The surface this binder covers is a mostly hydrophobic stretch of helix and neighboring strands, edged by lysines and a few acidic residues, on a DeoR/GlpR family DNA-binding transcription regulator from Erysipelotrichaceae. The binder is a helical miniprotein of 71 residues. All structures and effects here are computed, and none has been confirmed by experiment.

Target sequence: MSIRNIHFLDPGSTTLALAKYLPLKKGLTIVTNSLAIAQLVSDMKHDLIFTGGRLQKKGKAFVGAFTANNIDAIQIDTVFMGCDGFLNTDGPTTFSFEEVLIKQHVIKKASQKILLCDASKFEKTGTYTFASFKDYDVLITNPVSNKEKEFVKDVKEVIYVNADQ

Starting binder: MTAEERRARLRAAFGFRYFGGDDDDRDALIAWLRRRFLEEYGETIDDDDDLFAFLAEIADNDPELLEEFAD

Computed backbone of the complex, before any changes:
Amino acid sequence: MSIRNIHFLDPGSTTLALAKYLPLKKGLTIVTNSLAIAQLVSDMKHDLIFTGGRLQKKGKAFVGAFTANNIDAIQIDTVFMGCDGFLNTDGPTTFSFEEVLIKQHVIKKASQKILLCDASKFEKTGTYTFASFKDYDVLITNPVSNKEKEFVKDVKEVIYVNADQ
Amino acid sequence: MTAEERRARLRAAFGFRYFGGDDDDRDALIAWLRRRFLEEYGETIDDDDDLFAFLAEIADNDPELLEEFAD
Repeated sequence: MSIRNIHFLDPGSTTLALAKYLPLKKGLTIVTNSLAIAQLVSDMKHDLIFTGGRLQKKGKAFVGAFTANNIDAIQIDTVFMGCDGFLNTDGPTTFSFEEVLIKQHVIKKASQKILLCDASKFEKTGTYTFASFKDYDVLITNPVSNKEKEFVKDVKEVIYVNADQ
Repeated sequence: MTAEERRARLRAAFGFRYFGGDDDDRDALIAWLRRRFLEEYGETIDDDDDLFAFLAEIADNDPELLEEFAD
């Protein structure tokens, strides 16, 4: 098993939609606590490590100590993480307290940390800040105004994907 | 363009950039997408927005087709 091929996909609509593109590659190991992503990946030719644990039905994601312990046992090459917003914050936020713990465990275990958020997140603020922008190697997002670019200047690299010119 | 269309194209562009491989693999993916579009619709794709929209359509409606590229 190659350490460089281990990808954690965080729960969320953006990461679920990203998972649809995994068939462009072969031989990955996908780690997730998302019920929907696990189901989608189970039909693919990738290895799947489904953390399991206690299901939080609202977000259809597994949370709690069992989930955290299973994540702690895994070395992760890359995490793809979403968020609920970052307007006027010093890091990404979420509305879900139980997801904060899991996101923090994943951040600690991942060699590369990618934040994947559409431009709507520049206009929102969730309840709980779960990380600093400095924790992230890459943010991938839509083109935004110069004023909005200041919100995320502390991320090591910000890529503005031009998908709507 | 709607907010949902913008999000779909972002995801397709990211999937292309990250899972499409290095520069040679990306060129092959572009060529593969252009060939499939020509076969299905009898037209060529000339710009990146149309390319990413087609990629998103495949991923949303028939993601097994993407395995044909990887093979």

Each trial makes one substitution in the binder and is compared with the reference, meaning the best design so far. A substitution is carried forward only where stated.

Once R7->W is made, the binder is predicted to grip the target more loosely than the reference does. In helix 1, R7 only grazes target D118, and the tryptophan variant has no reliable placement. So slight a contact does little to explain the loss.

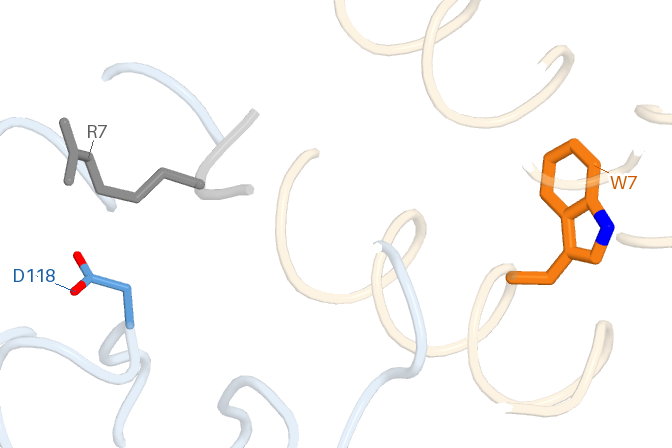
R7->W overlaid on the earlier pose near target D118, with the old side chain gray, the new one orange and target residues blue. Dashes in these pictures mark polar contacts in a single prediction; the text goes by what most predictions agree on, which may be fewer bonds.

With L66->Y, the modelled hold on the target loosens. The helix 4 leucine sits against target Y21, P23 and L24, whereas tyrosine leaves the binding geometry uncertain. A larger ring with a polar tip may fit this nonpolar patch poorly.

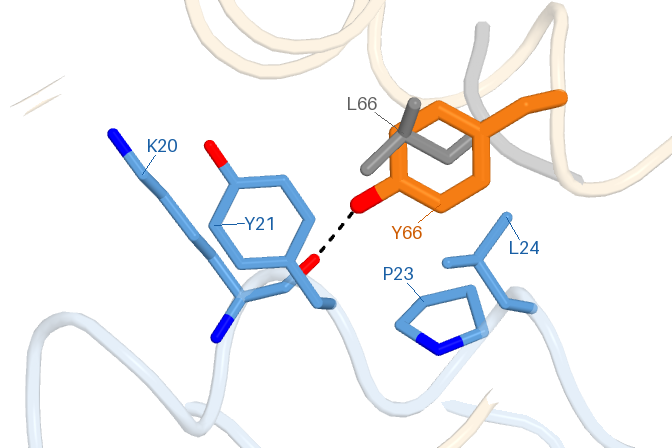
L66->Y beside target K20, Y21, P23 and L24.

On a quick pass, Y18->H seems to hurt predicted binding. The helix 1 tyrosine rests on target F80, and with histidine no clear arrangement emerges. The smaller, more polar ring is plausibly a poorer partner for phenylalanine.

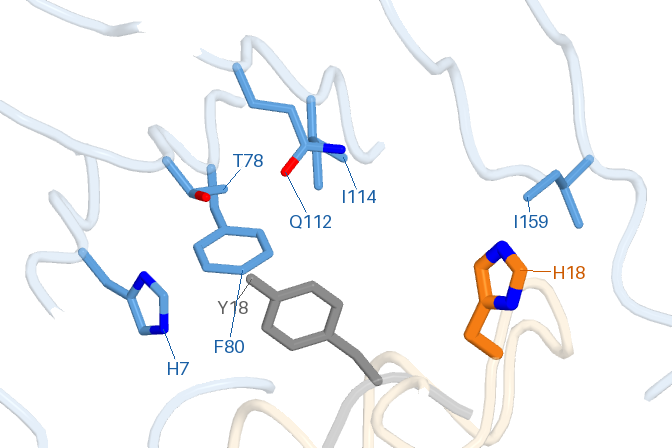
Y18->H overlaid on the earlier pose, with target H7, F80, I114 and I159.

The model says D71->E weakens the interface. The binder's terminal aspartate forms a salt bridge with target K26, while the glutamate variant cannot be placed with confidence. The charge is preserved, so reach or flexibility might matter, but the contacts do not settle it.

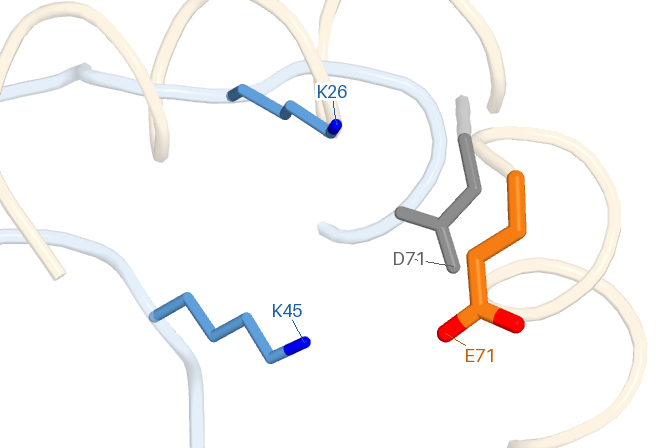
D71->E overlaid on the earlier pose near target K26 and K45.

The computed effect of D60->F on binding is detrimental. D60, in helix 3, pairs with the positive charge of target K20. Phenylalanine cannot make that salt bridge, which may be why the variant finds no dependable position.

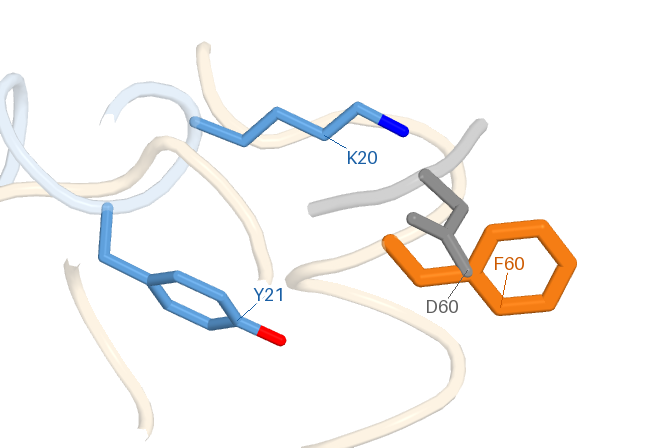
D60->F overlaid on the earlier pose near target K20 and Y21.

If A13->M is made, binding is expected to be comparable. The helix 1 alanine just brushes target V161, and methionine reaches both V161 and N162. Meanwhile binder M1 loses target D164 and binder F14 loses target L116, so the changes may cancel. Alanine stays.

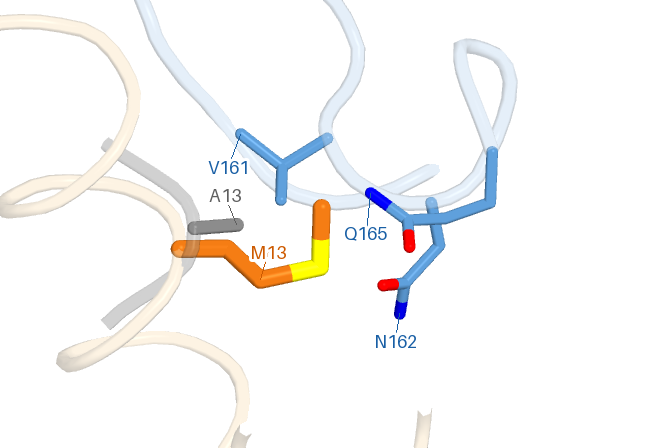
A13->M with target V161, N162 and Q165.

Once A70->N is made, the binder is predicted to grip more tightly than the reference does. Alanine in helix 4 lies against target K26. Asparagine keeps that contact and adds hydrogen bonds to the backbone of target P23 and L24, which probably outweigh the lost contact between binder M1 and target D164. This design becomes the reference.

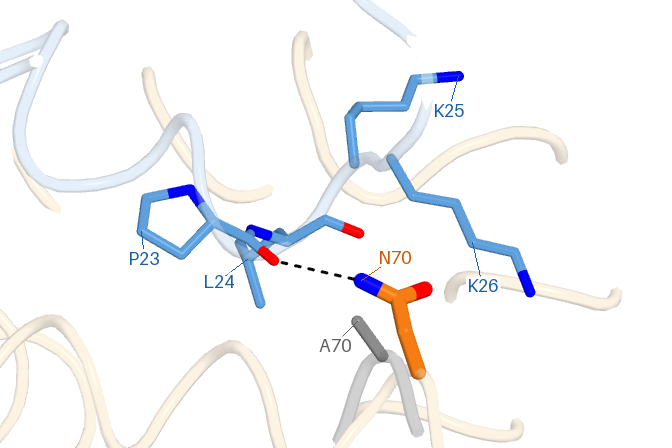
A70->N with target P23, L24, K25 and K26.

With L10->P, the predicted hold loosens. In the reference, L10 touches target V161, and with proline the docking is uncertain. Proline lacks the backbone NH that a helix uses for hydrogen bonding, so it may distort helix 1 as well as remove the leucine's packing.

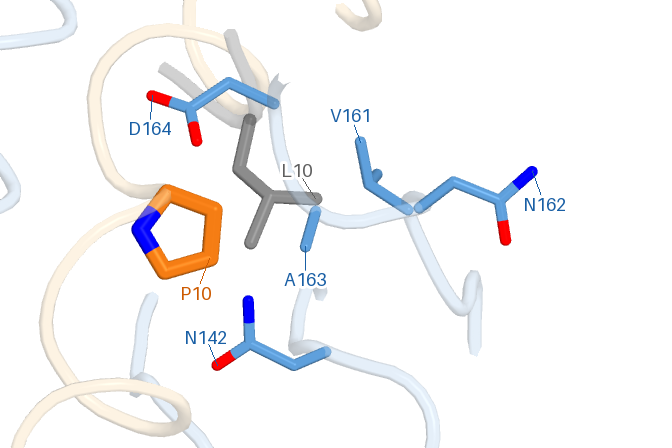
L10->P near target N142, V161 and A163.

A quick look at Y18->K suggests that it badly hurts predicted binding. The tyrosine now contacts target F80, I114 and I140, and the lysine variant has no convincing placement. Taken with the histidine result, this suggests that the patch prefers a large, mostly nonpolar ring and tolerates a charge especially poorly.

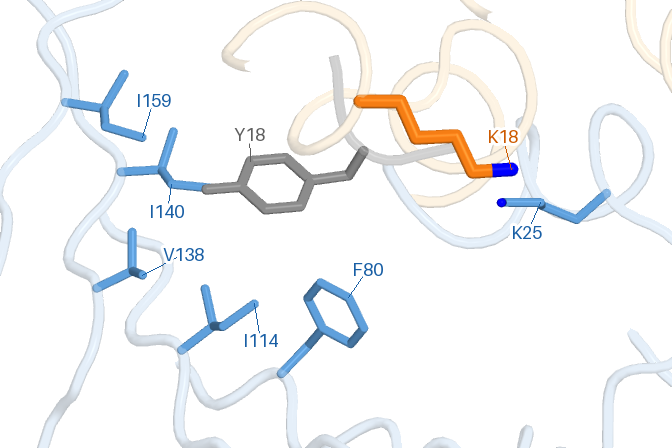
Y18->K overlaid on the earlier pose, with target K25, F80, I114 and I140.

According to the model, L55->Q greatly weakens the interface. The helix 3 leucine lies against the ring of target Y21, while glutamine leaves the complex poorly defined. The two are similar in size, which points to lost hydrophobic character, either at the interface or within the binder's own fold.

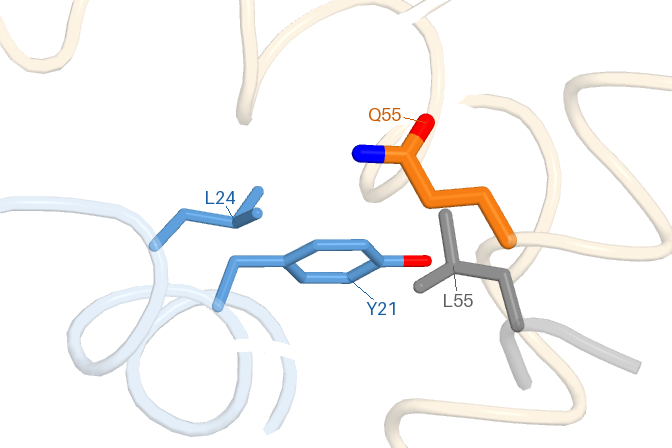
L55->Q beside target Y21 and L24.

The predicted effect of F14->Y is unfavorable. Phenylalanine in helix 1 contacts target L18 and I140. Tyrosine meets target V161 instead, the binder shifts, and binder R17 loses target I159. The added hydroxyl is presumably hard to accommodate between two aliphatic side chains.

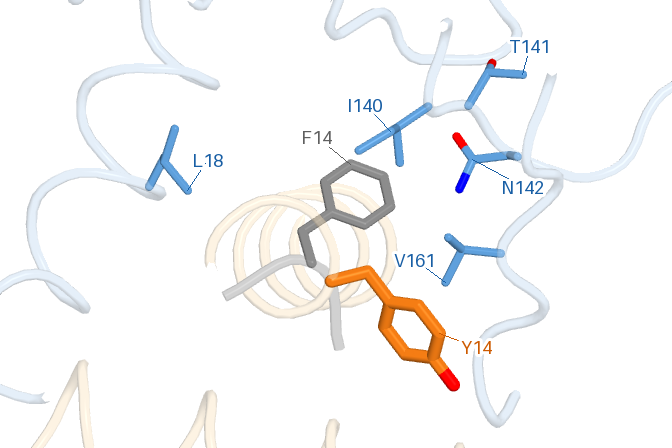
F14->Y with target L18, I140 and V161.

If G20->F is made, binding is expected to be better. Glycine in helix 1 has no consistent contact, whereas phenylalanine leans on target K25. A lysine has a long hydrocarbon stem that a ring can cover, and replacing glycine may also steady the helix. The new reference carries F20 along with N70.

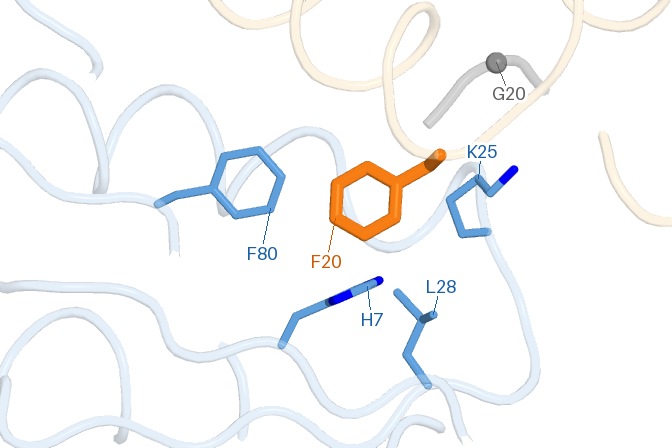
G20->F with the old binder overlaid on the new pose, near target H7, K25, L28 and F80.

Once R9->F is made, the modelled grip is about as tight as that of the reference. The helix 1 arginine only skims target Y21. Phenylalanine contacts target T14, I140 and T141 in a shifted pose, so the new packing may merely trade one fit for another. It is not kept.

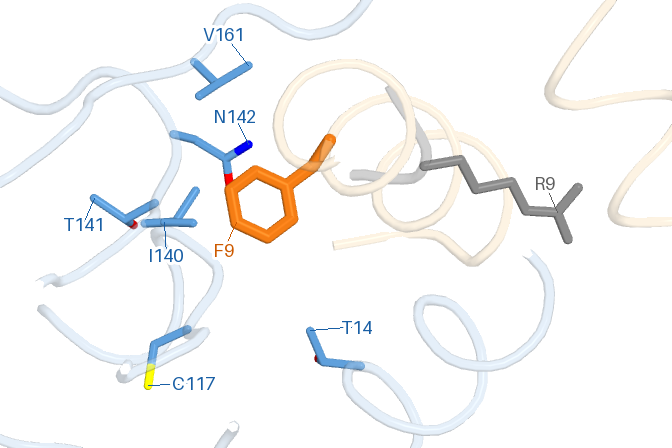
R9->F with the old binder overlaid on the new pose, near target T14, I140 and T141.

With L66->I, the computed hold slackens. Isoleucine keeps the leucine's contacts with target P23 and L24 but misses Y21, although binder L10 gains target N142. Since tyrosine also fares worse here, the site seems to favor leucine's particular shape.

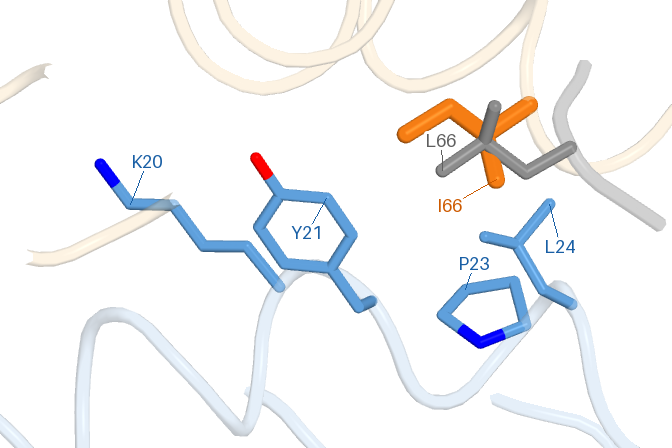
L66->I beside target K20, Y21, P23 and L24.

At first pass, L29->K seems to hurt predicted binding severely. Both side chains reach from helix 2 to target L24, but lysine puts a positive charge near target K25, a likely source of repulsion. Some peripheral contacts appear, yet binder L66 loses target Y21, binder F69 loses target L24, and binder D49 approaches the like charge of target D164.

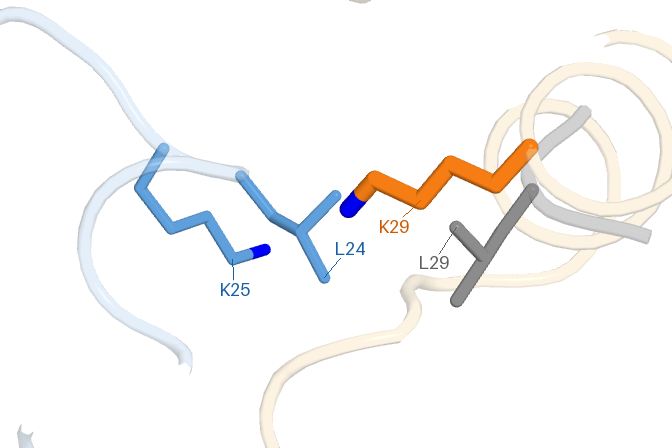
L29->K beside target L24 and K25.

The model says R11->I greatly strengthens the interface. Arginine in helix 1 contacts only target N142, while isoleucine nestles among target L116, D118, I140, T141 and N142. A compact nonpolar side chain probably seats better on this partly hydrophobic patch than a long charged one.

The pose shifts too. Binder E4 gains contact with target S120 and a salt bridge to target K124, and binder R7 meets target N142, although binder L66 loses target Y21. I11 joins F20 and N70 in the reference.

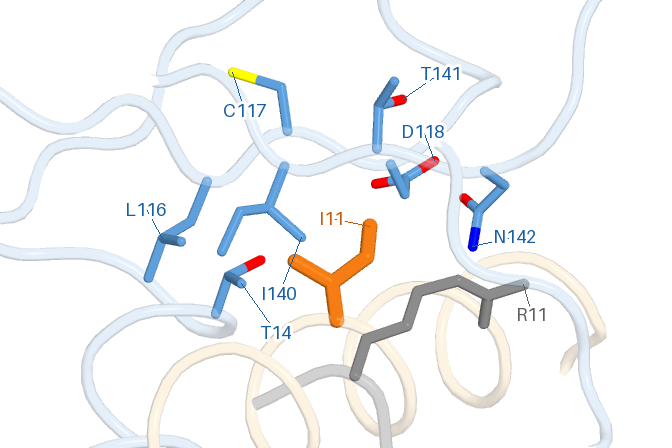
R11->I among target L116, D118, I140, T141 and N142.

The computed effect of I45->V is neutral. Neither side chain makes a lasting contact with the target from this binder loop, so removing one carbon apparently matters little. The reference keeps isoleucine.

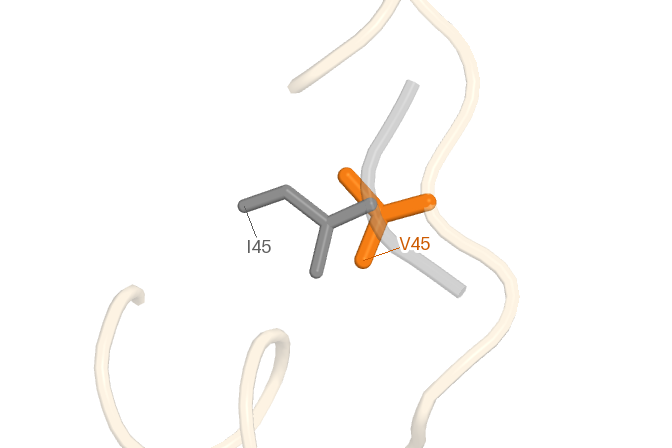
I45->V, with no target residue close enough to draw.

If N70->A is made, binding is predicted to be poorer. Restoring alanine gives up the hydrogen bonds to the backbone of target P23 and L24 and the contact with K26, leaving only packing against L24. A new salt bridge from binder D71 to target K45 does not make up for it. This supports the inference that the amide's hydrogen bonds matter, and N70 stays.

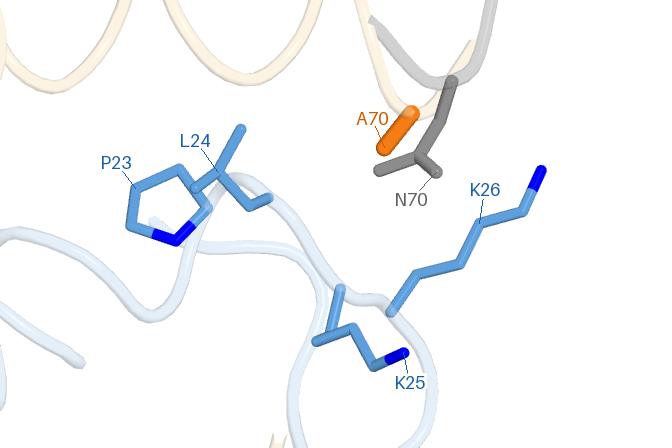
N70->A with target P23, L24, K25 and K26.

Once D49->A is made, the binder is expected to grip about as tightly as the reference does. The helix 3 aspartate hardly reaches target D164, and alanine has no regular partner. Any repulsion between the two acids is probably too small to matter, and the reference is unchanged.

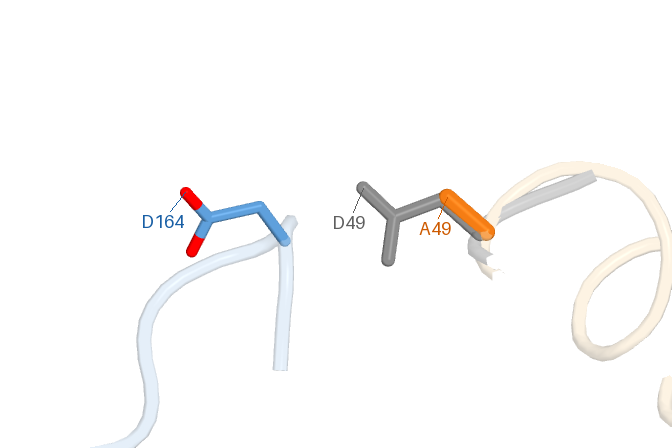
D49->A near target D164.

The best design overall combines R11->I, G20->F and A70->N. Its predicted binding is far better than that of the start, and its interface is modelled with confidence.

Final binder: MTAEERRARLIAAFGFRYFFGDDDDRDALIAWLRRRFLEEYGETIDDDDDLFAFLAEIADNDPELLEEFND

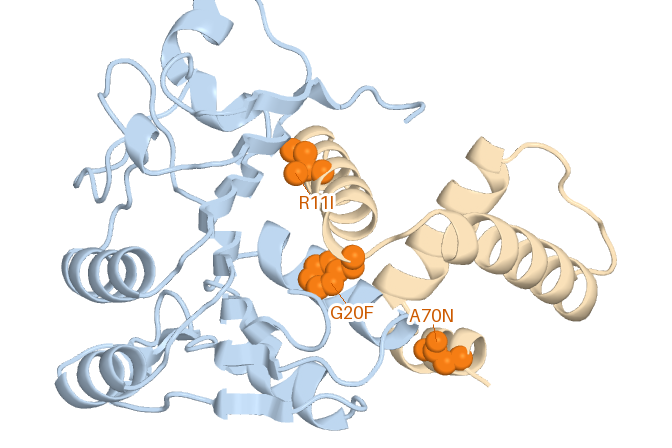
The whole final complex, with the target pale blue, the binder pale orange and the side chains that differ from the start as orange spheres.

On this target, the predictions favor a broad hydrophobic face on binder helix 1. Position 11 benefits from a compact aliphatic side chain against target L116 and I140. Position 20 benefits from an aromatic ring, which in the final model touches target H7, L22, L28 and F80. Between them, binder F14 covers target I140, I159 and V161, and binder Y18 ends up against target I159 with a hydrogen bond to E157. Binder F16 and F19 also pack extensively, though no trial tests them.

Around target Y21, P23 and L24, the predictions favor leucines at binder positions 29, 55 and 66. Polar groups do well where they have a specific partner, as binder N70 does with the target backbone and binder D60 with target K20. Binder positions 9, 13, 45 and 49 tolerate the substitutions tried, and extra contacts alone do not guarantee a gain.

The predictions argue against adding polarity or charge to the hydrophobic contacts, especially a lysine next to target K25. They also disfavor proline within helix 1, tryptophan at binder position 7, and even conservative changes at binder positions 14, 66 and 71.